Optimizing a Nanobody Against a Cellulose-Binding Domain, One Candidate at a Time

The surface covered here is a patch of β-strand and neighboring loop that mixes exposed aromatic rings, a few small nonpolar side chains and one prominent acidic residue. A binder for such a patch has two jobs: to lay nonpolar groups against the rings, and to answer the negative charge. The target is a cellulose-binding domain-containing protein from Actinoplanes sp. KI2, and the binder is a nanobody, a single antibody domain that makes contact mainly through three loops, CDR1 to CDR3. Whether each change helped, hurt or made no difference was judged by computation, as were all the structures; nothing was measured.

Target sequence: DVFFDDGDVPPTSCRVTYRVNTVAAAGGFGVTMSITNTGSTPIPAWKLRFVFANGQRITDFWGSIVAQDGARVTMTNAPWNAAIGPGQTLSSIGFNAARSGRNKRPAAFSVNTTACRAGKRSDEGS

Starting nanobody sequence: DVQLVESGGGVVQPGGSLRLSCVASGYTVSDYINGWYRQAPGKEREKVAHIDKYGFTYYADSAKGRFTISRDESKNTVYLQMNSLRPEDTAAYYCRAFTPLGADDYWGQGTLVTVSS

Residues are numbered sequentially along each chain, not by an antibody numbering scheme. In the modelled starting complex, the target's acidic residue is D60. The binder's K47 and R96 form salt bridges with it, Y37 hydrogen-bonds to it, and F98 rests against it. Around this center, the binder's I33 and P100 cover the target's W62, H50 and Y58 meet F61, and Y58 and F56 reach I65. D52 and Y54 contact W80, while L101 lies against T32.

Each candidate below was built on the best design so far, called the reference. A substitution was kept only if the candidate was predicted to beat that reference.

1. The first candidate carried the substitution L101K, in CDR3. The interaction between the target and the L101K variant was predicted to suffer, so the reference remained the starting design. L101 had rested against the target's T32. Lysine replaced that nonpolar side chain with a longer, charged one, but no dependable placement was predicted for it, so the contacts do not explain the result.

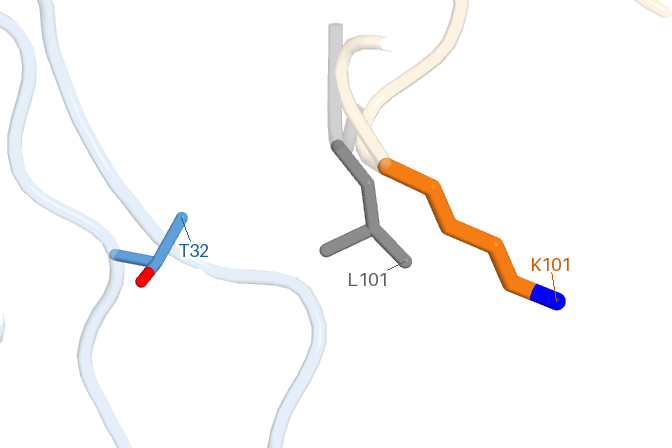
Close-up of L101K, laid onto the earlier design's pose, near target residue T32, with the old side chain in gray, the new one in orange and the target in blue. Each close-up shows one of several predicted models, with close polar atoms joined by dashes; some don't hold up in repeat predictions, and the text doesn't count them.

2. The next candidate carried D52L, in CDR2. With D52L in place, the binder was predicted to underperform the reference, which stayed unchanged. D52 had hydrogen-bonded to the target's W80. Leucine's side chain is nonpolar and cannot form such a bond, which may be why the change cost affinity in the model. Where the leucine would settle could not be predicted reliably.

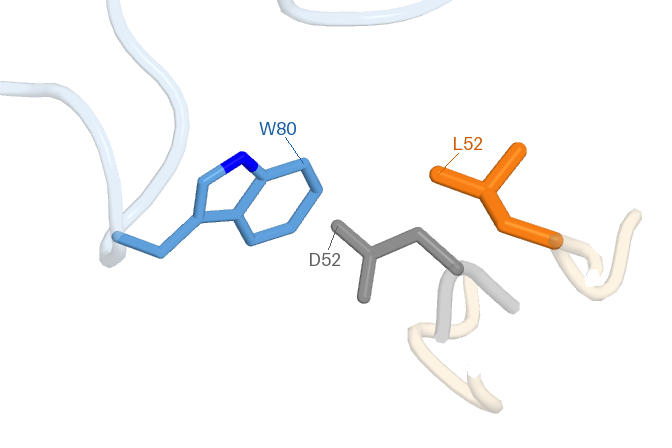
Close-up of D52L near target residue W80.

3. This candidate carried Y58L, also in CDR2. The complex formed by the target and the binder bearing Y58L was predicted to be tighter than with the reference, and Y58L was carried forward. Y58 had touched F61 and I65; L58 met I65 and A78 instead, and the whole binder shifted its pose. H50 moved from F61 to W62, and the side chain of R96 gained a hydrogen bond to the backbone of T59 as well as closer contact with D60. In exchange, Y54 left W80 and F56 left I65. Leucine's nonpolar chain probably suits I65 and A78, though the shift makes it hard to separate that local effect from the rearrangement.

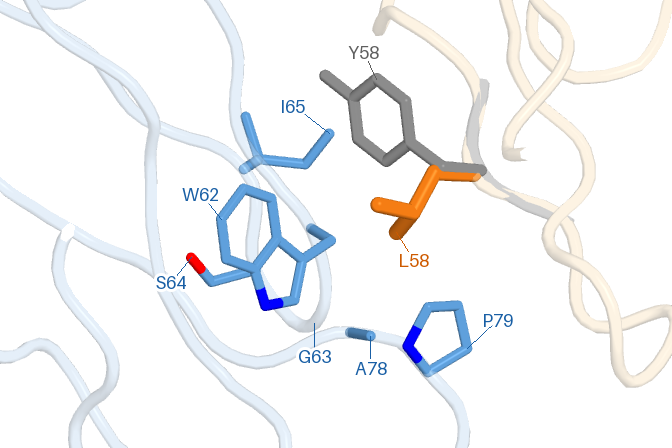
Close-up of Y58L, with the old binder laid onto the new pose, near target residues W62, G63, S64, I65, A78 and P79.

4. Here the candidate carried L101N, in CDR3. Predicted binding went down with L101N, and the reference kept its leucine. In the shifted pose, L101 had become a busy residue, touching N21, G30, T32 and W62 on the target while its backbone hydrogen-bonded to N96. N101 retained only the contact with N21. Elsewhere, H50 gained a side-chain hydrogen bond to the backbone of F61, which evidently did not compensate. Asparagine is polar and offers less nonpolar surface, so the lost contacts are a possible reason.

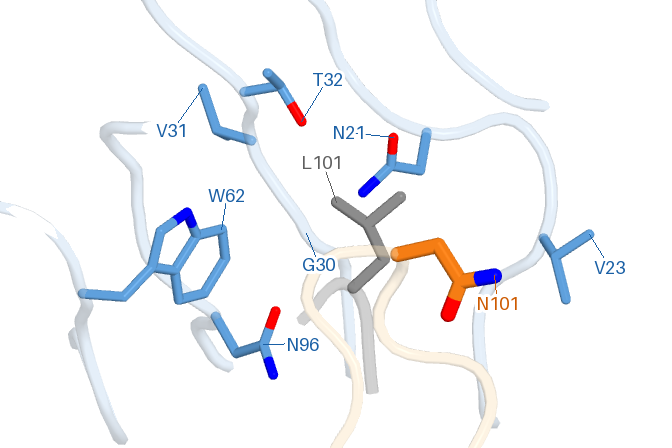
Close-up of L101N near target residues N21, V23, G30, V31, T32, W62 and N96.

5. This candidate carried three CDR3 substitutions: F98I, L101F and A103E. The interaction between the target and the triple variant was predicted to suffer badly, and none of the three was kept. In the reference, F98 lay against D60 and W62, L101 made the broad set of contacts just described, and A103 only grazed V23. No reliable placement was predicted for any of the new side chains. F98I removed an aromatic ring beside D60 and W62, which may have contributed, but the three effects cannot be separated.

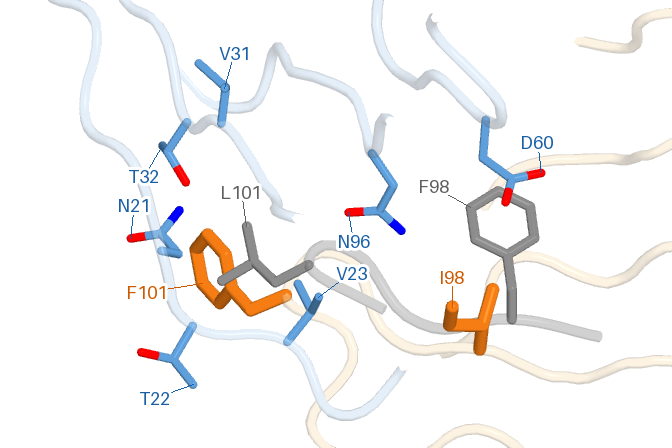
Close-up of L101F and F98I near target residues N21, T22, V23, V31, T32, D60 and N96.

6. The next candidate combined I33D, in CDR1, with F98Y and L101Y, in CDR3. With these three in place, the binder was predicted to fall far short of the reference, which did not change. I33 had covered W62, F98 had touched D60 and W62, and L101 had its wide set of contacts. The model gave no trustworthy arrangement for the replacements. I33D put a negative charge where a nonpolar side chain had met an aromatic ring, a plausible cost, but the blame cannot be assigned to any one substitution.

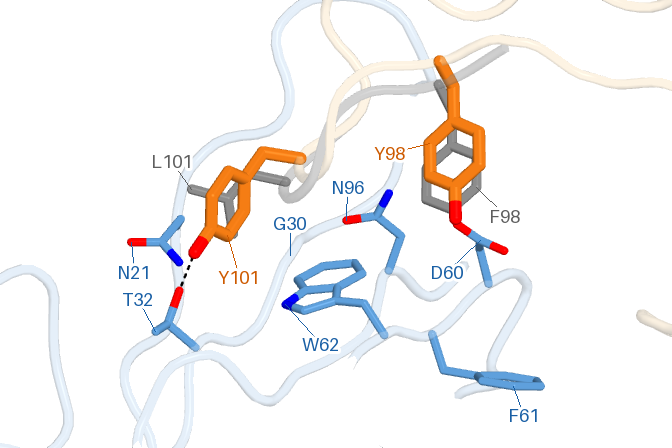
Close-up of L101Y and F98Y near target residues N21, G30, T32, D60, F61, W62 and N96.

7. This candidate carried F56H, in CDR2. The complex formed by the target and the binder bearing F56H was predicted to be about as tight as with the reference, so F56 stayed. In the current pose F56 sat against W80, and H56 did the same, while L58 picked up a contact with F61. Histidine is also an aromatic side chain, which may be why it could stand in for phenylalanine beside the tryptophan.

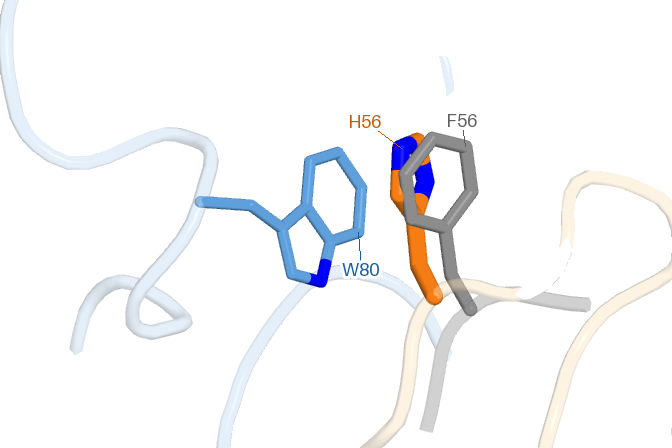
Close-up of F56H near target residue W80.

8. Here the substitution was P100F, in CDR3. Predicted binding went down sharply with P100F, and the reference kept its proline. P100 had lain against W62. An extra aromatic ring might seem welcome beside a tryptophan, yet phenylalanine is much bulkier than proline, and crowding is a likely reason for the loss. No dependable placement was predicted to confirm it.

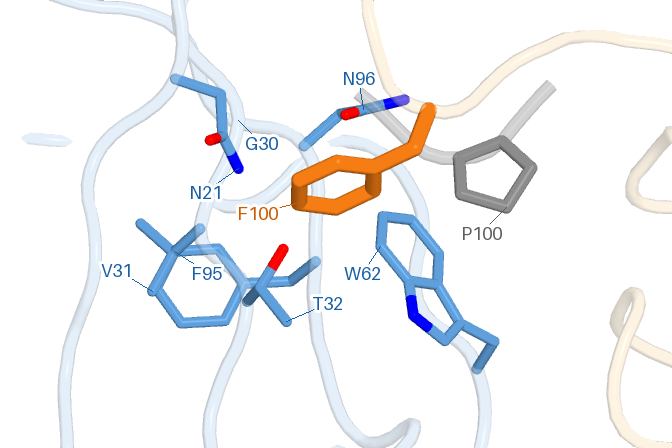
Close-up of P100F near target residues N21, G30, V31, T32, W62, F95 and N96.

9. This candidate combined F56M, in CDR2, with R96K and L101R, in CDR3. The interaction between the target and this triple variant was predicted to benefit, and all three substitutions joined the reference. M56 still covered W80. K96 kept the salt bridge to D60 but gave up the side-chain hydrogen bond to the backbone of T59. R101 made only light contact with V23, G30 and N96, far less than L101 had made, and the backbone hydrogen bond to N96 was gone. L58 gained contact with F61. Since the listed contacts show losses as well as gains, they do not clearly explain the improvement, and no single substitution can claim it.

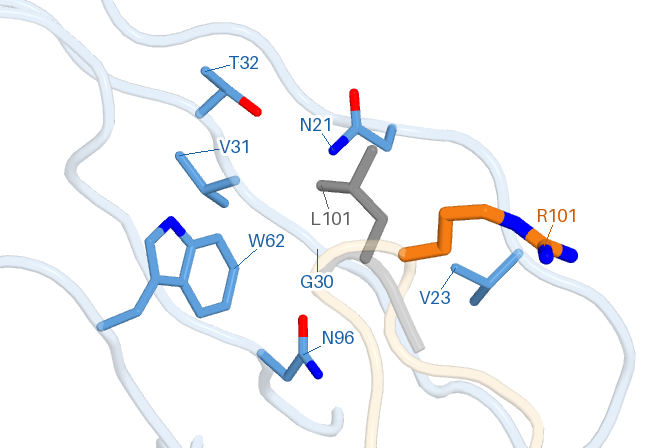
Close-up of L101R near target residues N21, V23, G30, V31, T32, W62 and N96.

10. The next candidate carried L58V, in CDR2. With L58V in place, the binder was predicted to underperform the reference by a wide margin, and L58 was retained. By now L58 touched F61, S64, I65 and A78 on the target. Valine is nonpolar too, but its side chain is shorter, so it probably fills this spot less well. The model offered no reliable position for it.

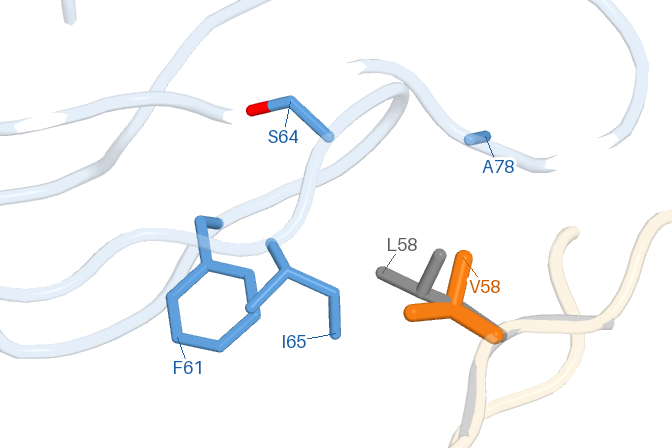
Close-up of L58V, laid onto the earlier design's pose, near target residues F61, S64, I65 and A78.

11. This candidate carried M56L, in CDR2. The complex formed by the target and the binder bearing M56L was predicted to be no different, or nearly so, from that of the reference, and M56 stayed. M56 had rested against W80, whereas L56 made only slight contact with it. Both side chains are nonpolar and similar in size, which may explain why the exchange mattered so little.

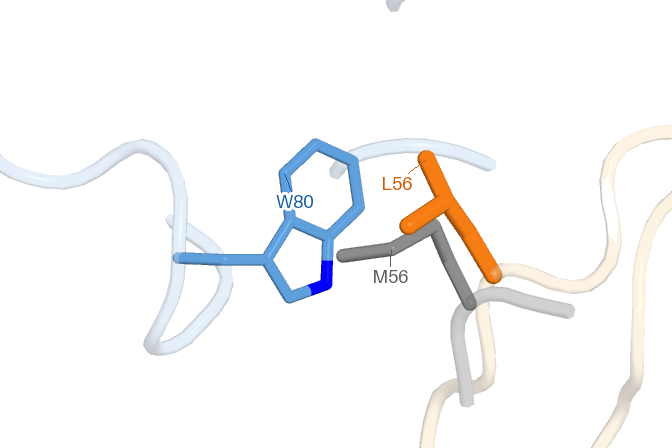
Close-up of M56L near target residue W80.

12. Here the candidate carried P100T, in CDR3. Predicted binding went up with P100T, and the threonine entered the reference. P100 had touched W62; T100 kept that contact and added a hydrogen bond from its own backbone to N21. Threonine is a compact residue, so it could probably keep its place beside W62 without crowding, and the added hydrogen bond may account for the gain.

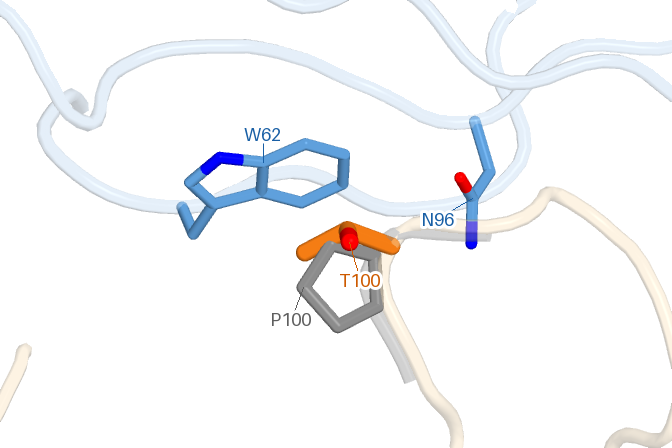
Close-up of P100T near target residues W62 and N96.

13. This candidate carried F98K, in CDR3. The interaction between the target and the F98K variant was predicted to suffer severely, and F98 was kept. F98 lay against D60. A positive charge near an acidic residue looks attractive on paper, but K47 and K96 already answered D60, and lysine gives up the nonpolar ring. That loss is the likelier reason, although lysine's placement could not be predicted with any assurance.

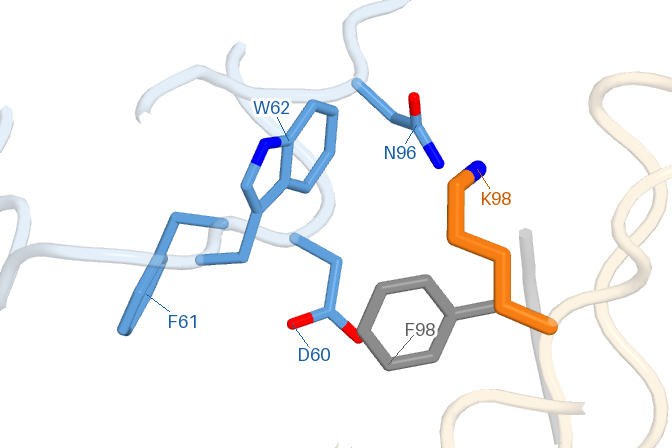
Close-up of F98K, laid onto the earlier design's pose, near target residues D60, F61, W62 and N96.

14. The next candidate carried F98Y at the same CDR3 position. With F98Y in place, the binder was predicted to do far worse than the reference, which again kept F98. Tyrosine preserves the aromatic ring that F98 held against D60 and adds only a hydroxyl group. The added polarity or size may be poorly tolerated here, but without a dependable pose the contacts cannot say which.

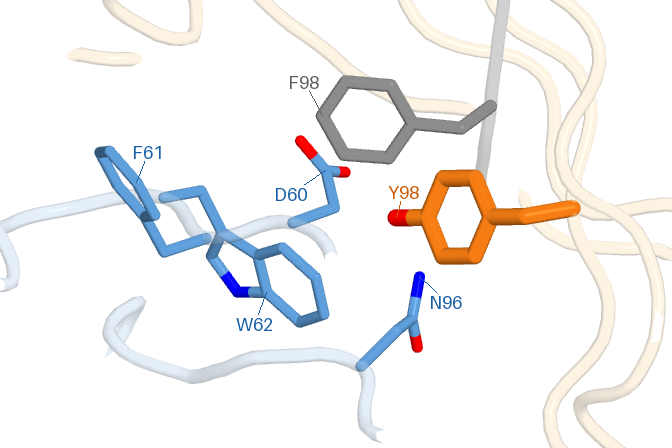
Close-up of F98Y near target residues D60, F61, W62 and N96.

15. This candidate carried G102W, near the end of CDR3. The complex formed by the target and the binder bearing G102W was predicted to be looser than with the reference, so G102 stayed. The backbone of G102 had hydrogen-bonded to N96. W102 lost that bond and made only faint contact with V23 and N96. The large side chain probably disturbed a spot where the backbone had been doing the work.

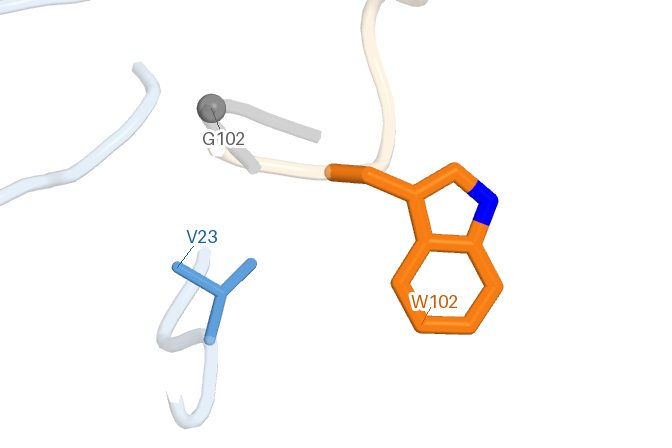
Close-up of G102W, with the old binder laid onto the new pose, near target residue V23.

16. Here the candidate combined H50Y and Y59H, in CDR2, with G102D, in CDR3. Predicted binding went down heavily with the three together, and none was adopted. H50 had covered W62, Y59 had brushed I65, and the backbone of G102 had bonded to N96. No new contacts could be assigned with assurance. G102D again replaced glycine with a larger residue, which may have hurt, but the shares of the three remain unknown.

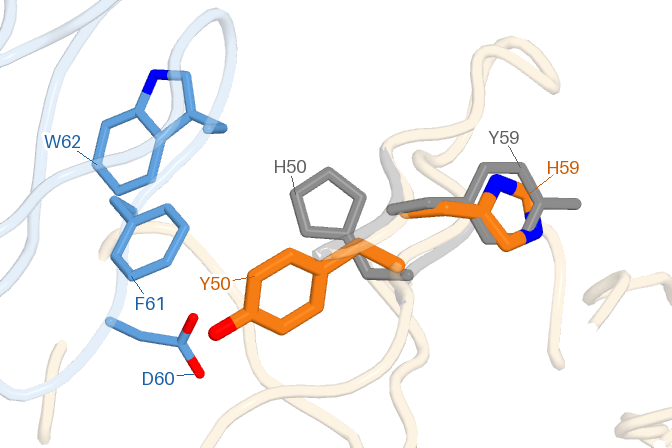
Close-up of H50Y and Y59H, laid onto the earlier design's pose, near target residues D60, F61 and W62.

17. This candidate carried R101L, in CDR3. The interaction between the target and the R101L variant was predicted to be essentially unaffected, and R101 stayed. Both side chains made the same light contacts with N21, V23, F29, G30 and N96. Arginine's charge therefore seems to add little at this position in the current design.

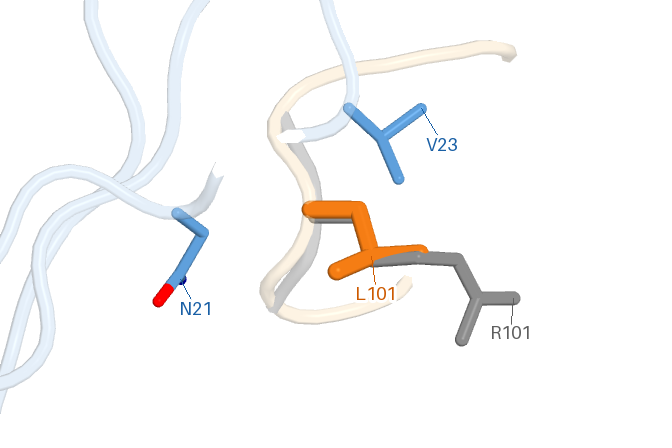
Close-up of R101L near target residues N21 and V23.

18. This candidate combined I33P, in CDR1, with T57N, in CDR2, and F98V, in CDR3. With all three in place, the binder was predicted to fall far below the reference, which was left as it stood. I33 had covered W62, the backbone of T57 had hydrogen-bonded to W80, and F98 had lain against D60. None of the replacements could be placed reliably. F98V took away the aromatic ring, a plausible part of the loss, though the combination hides how much each change contributed.

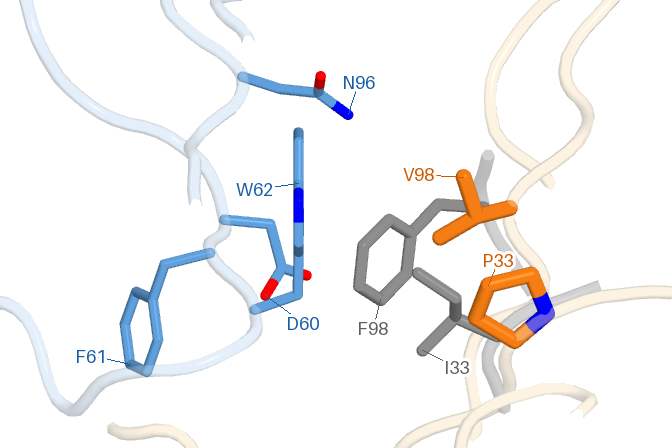
Close-up of F98V and I33P, laid onto the earlier design's pose, near target residues D60, F61, W62 and N96.

The overall best was the design that emerged from candidate 12. It carries Y58L, F56M, R96K, L101R and P100T, and is predicted to bind far better than the starting nanobody.

Final nanobody sequence: DVQLVESGGGVVQPGGSLRLSCVASGYTVSDYINGWYRQAPGKEREKVAHIDKYGMTLYADSAKGRFTISRDESKNTVYLQMNSLRPEDTAAYYCKAFTTRGADDYWGQGTLVTVSS

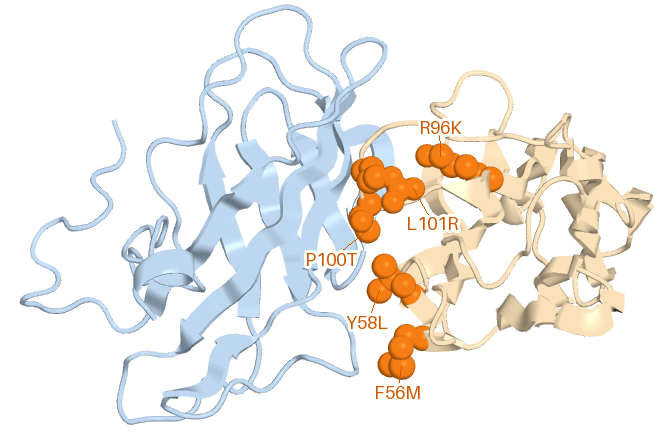
The whole final complex, with the target in pale blue, the binder in pale orange and the side chains that differ from the start shown as orange spheres.

What this target wants from a binder, as far as the predictions go, is an answer to D60 surrounded by well-fitted nonpolar contacts. In the final model, K47 and K96 form salt bridges with D60 and Y37 hydrogen-bonds to it. Position 96 worked with either arginine or lysine, so a positive charge is favored there; K47 and Y37 were never varied.

Position 98 calls for phenylalanine. Lysine and tyrosine were each far worse alone, and isoleucine and valine appeared only in combinations that failed badly. Position 58 favors leucine, which beat tyrosine and far surpassed the shorter valine beside F61, I65 and A78. Position 100 should stay compact: threonine was favored over proline, while phenylalanine was much worse.

Position 56, facing W80, is forgiving. Histidine matched phenylalanine and leucine matched methionine, so there is little reason to prize one exact residue. Position 101 depends on its surroundings: lysine and asparagine lost to leucine early on, yet arginine and leucine were equivalent later. Glycine is the safest choice at 102, where its backbone bonds to N96; tryptophan was worse, and aspartate was tried only in a poor combination.

I33 and H50 both cover W62 and are best left alone, though their replacements were tested only in groups. At position 52, leucine was worse than aspartate in the starting design, but no aspartate contact stands out in the final model. Above all, the predictions advise against bulk at 100 and 102, and against giving up the phenylalanine at 98.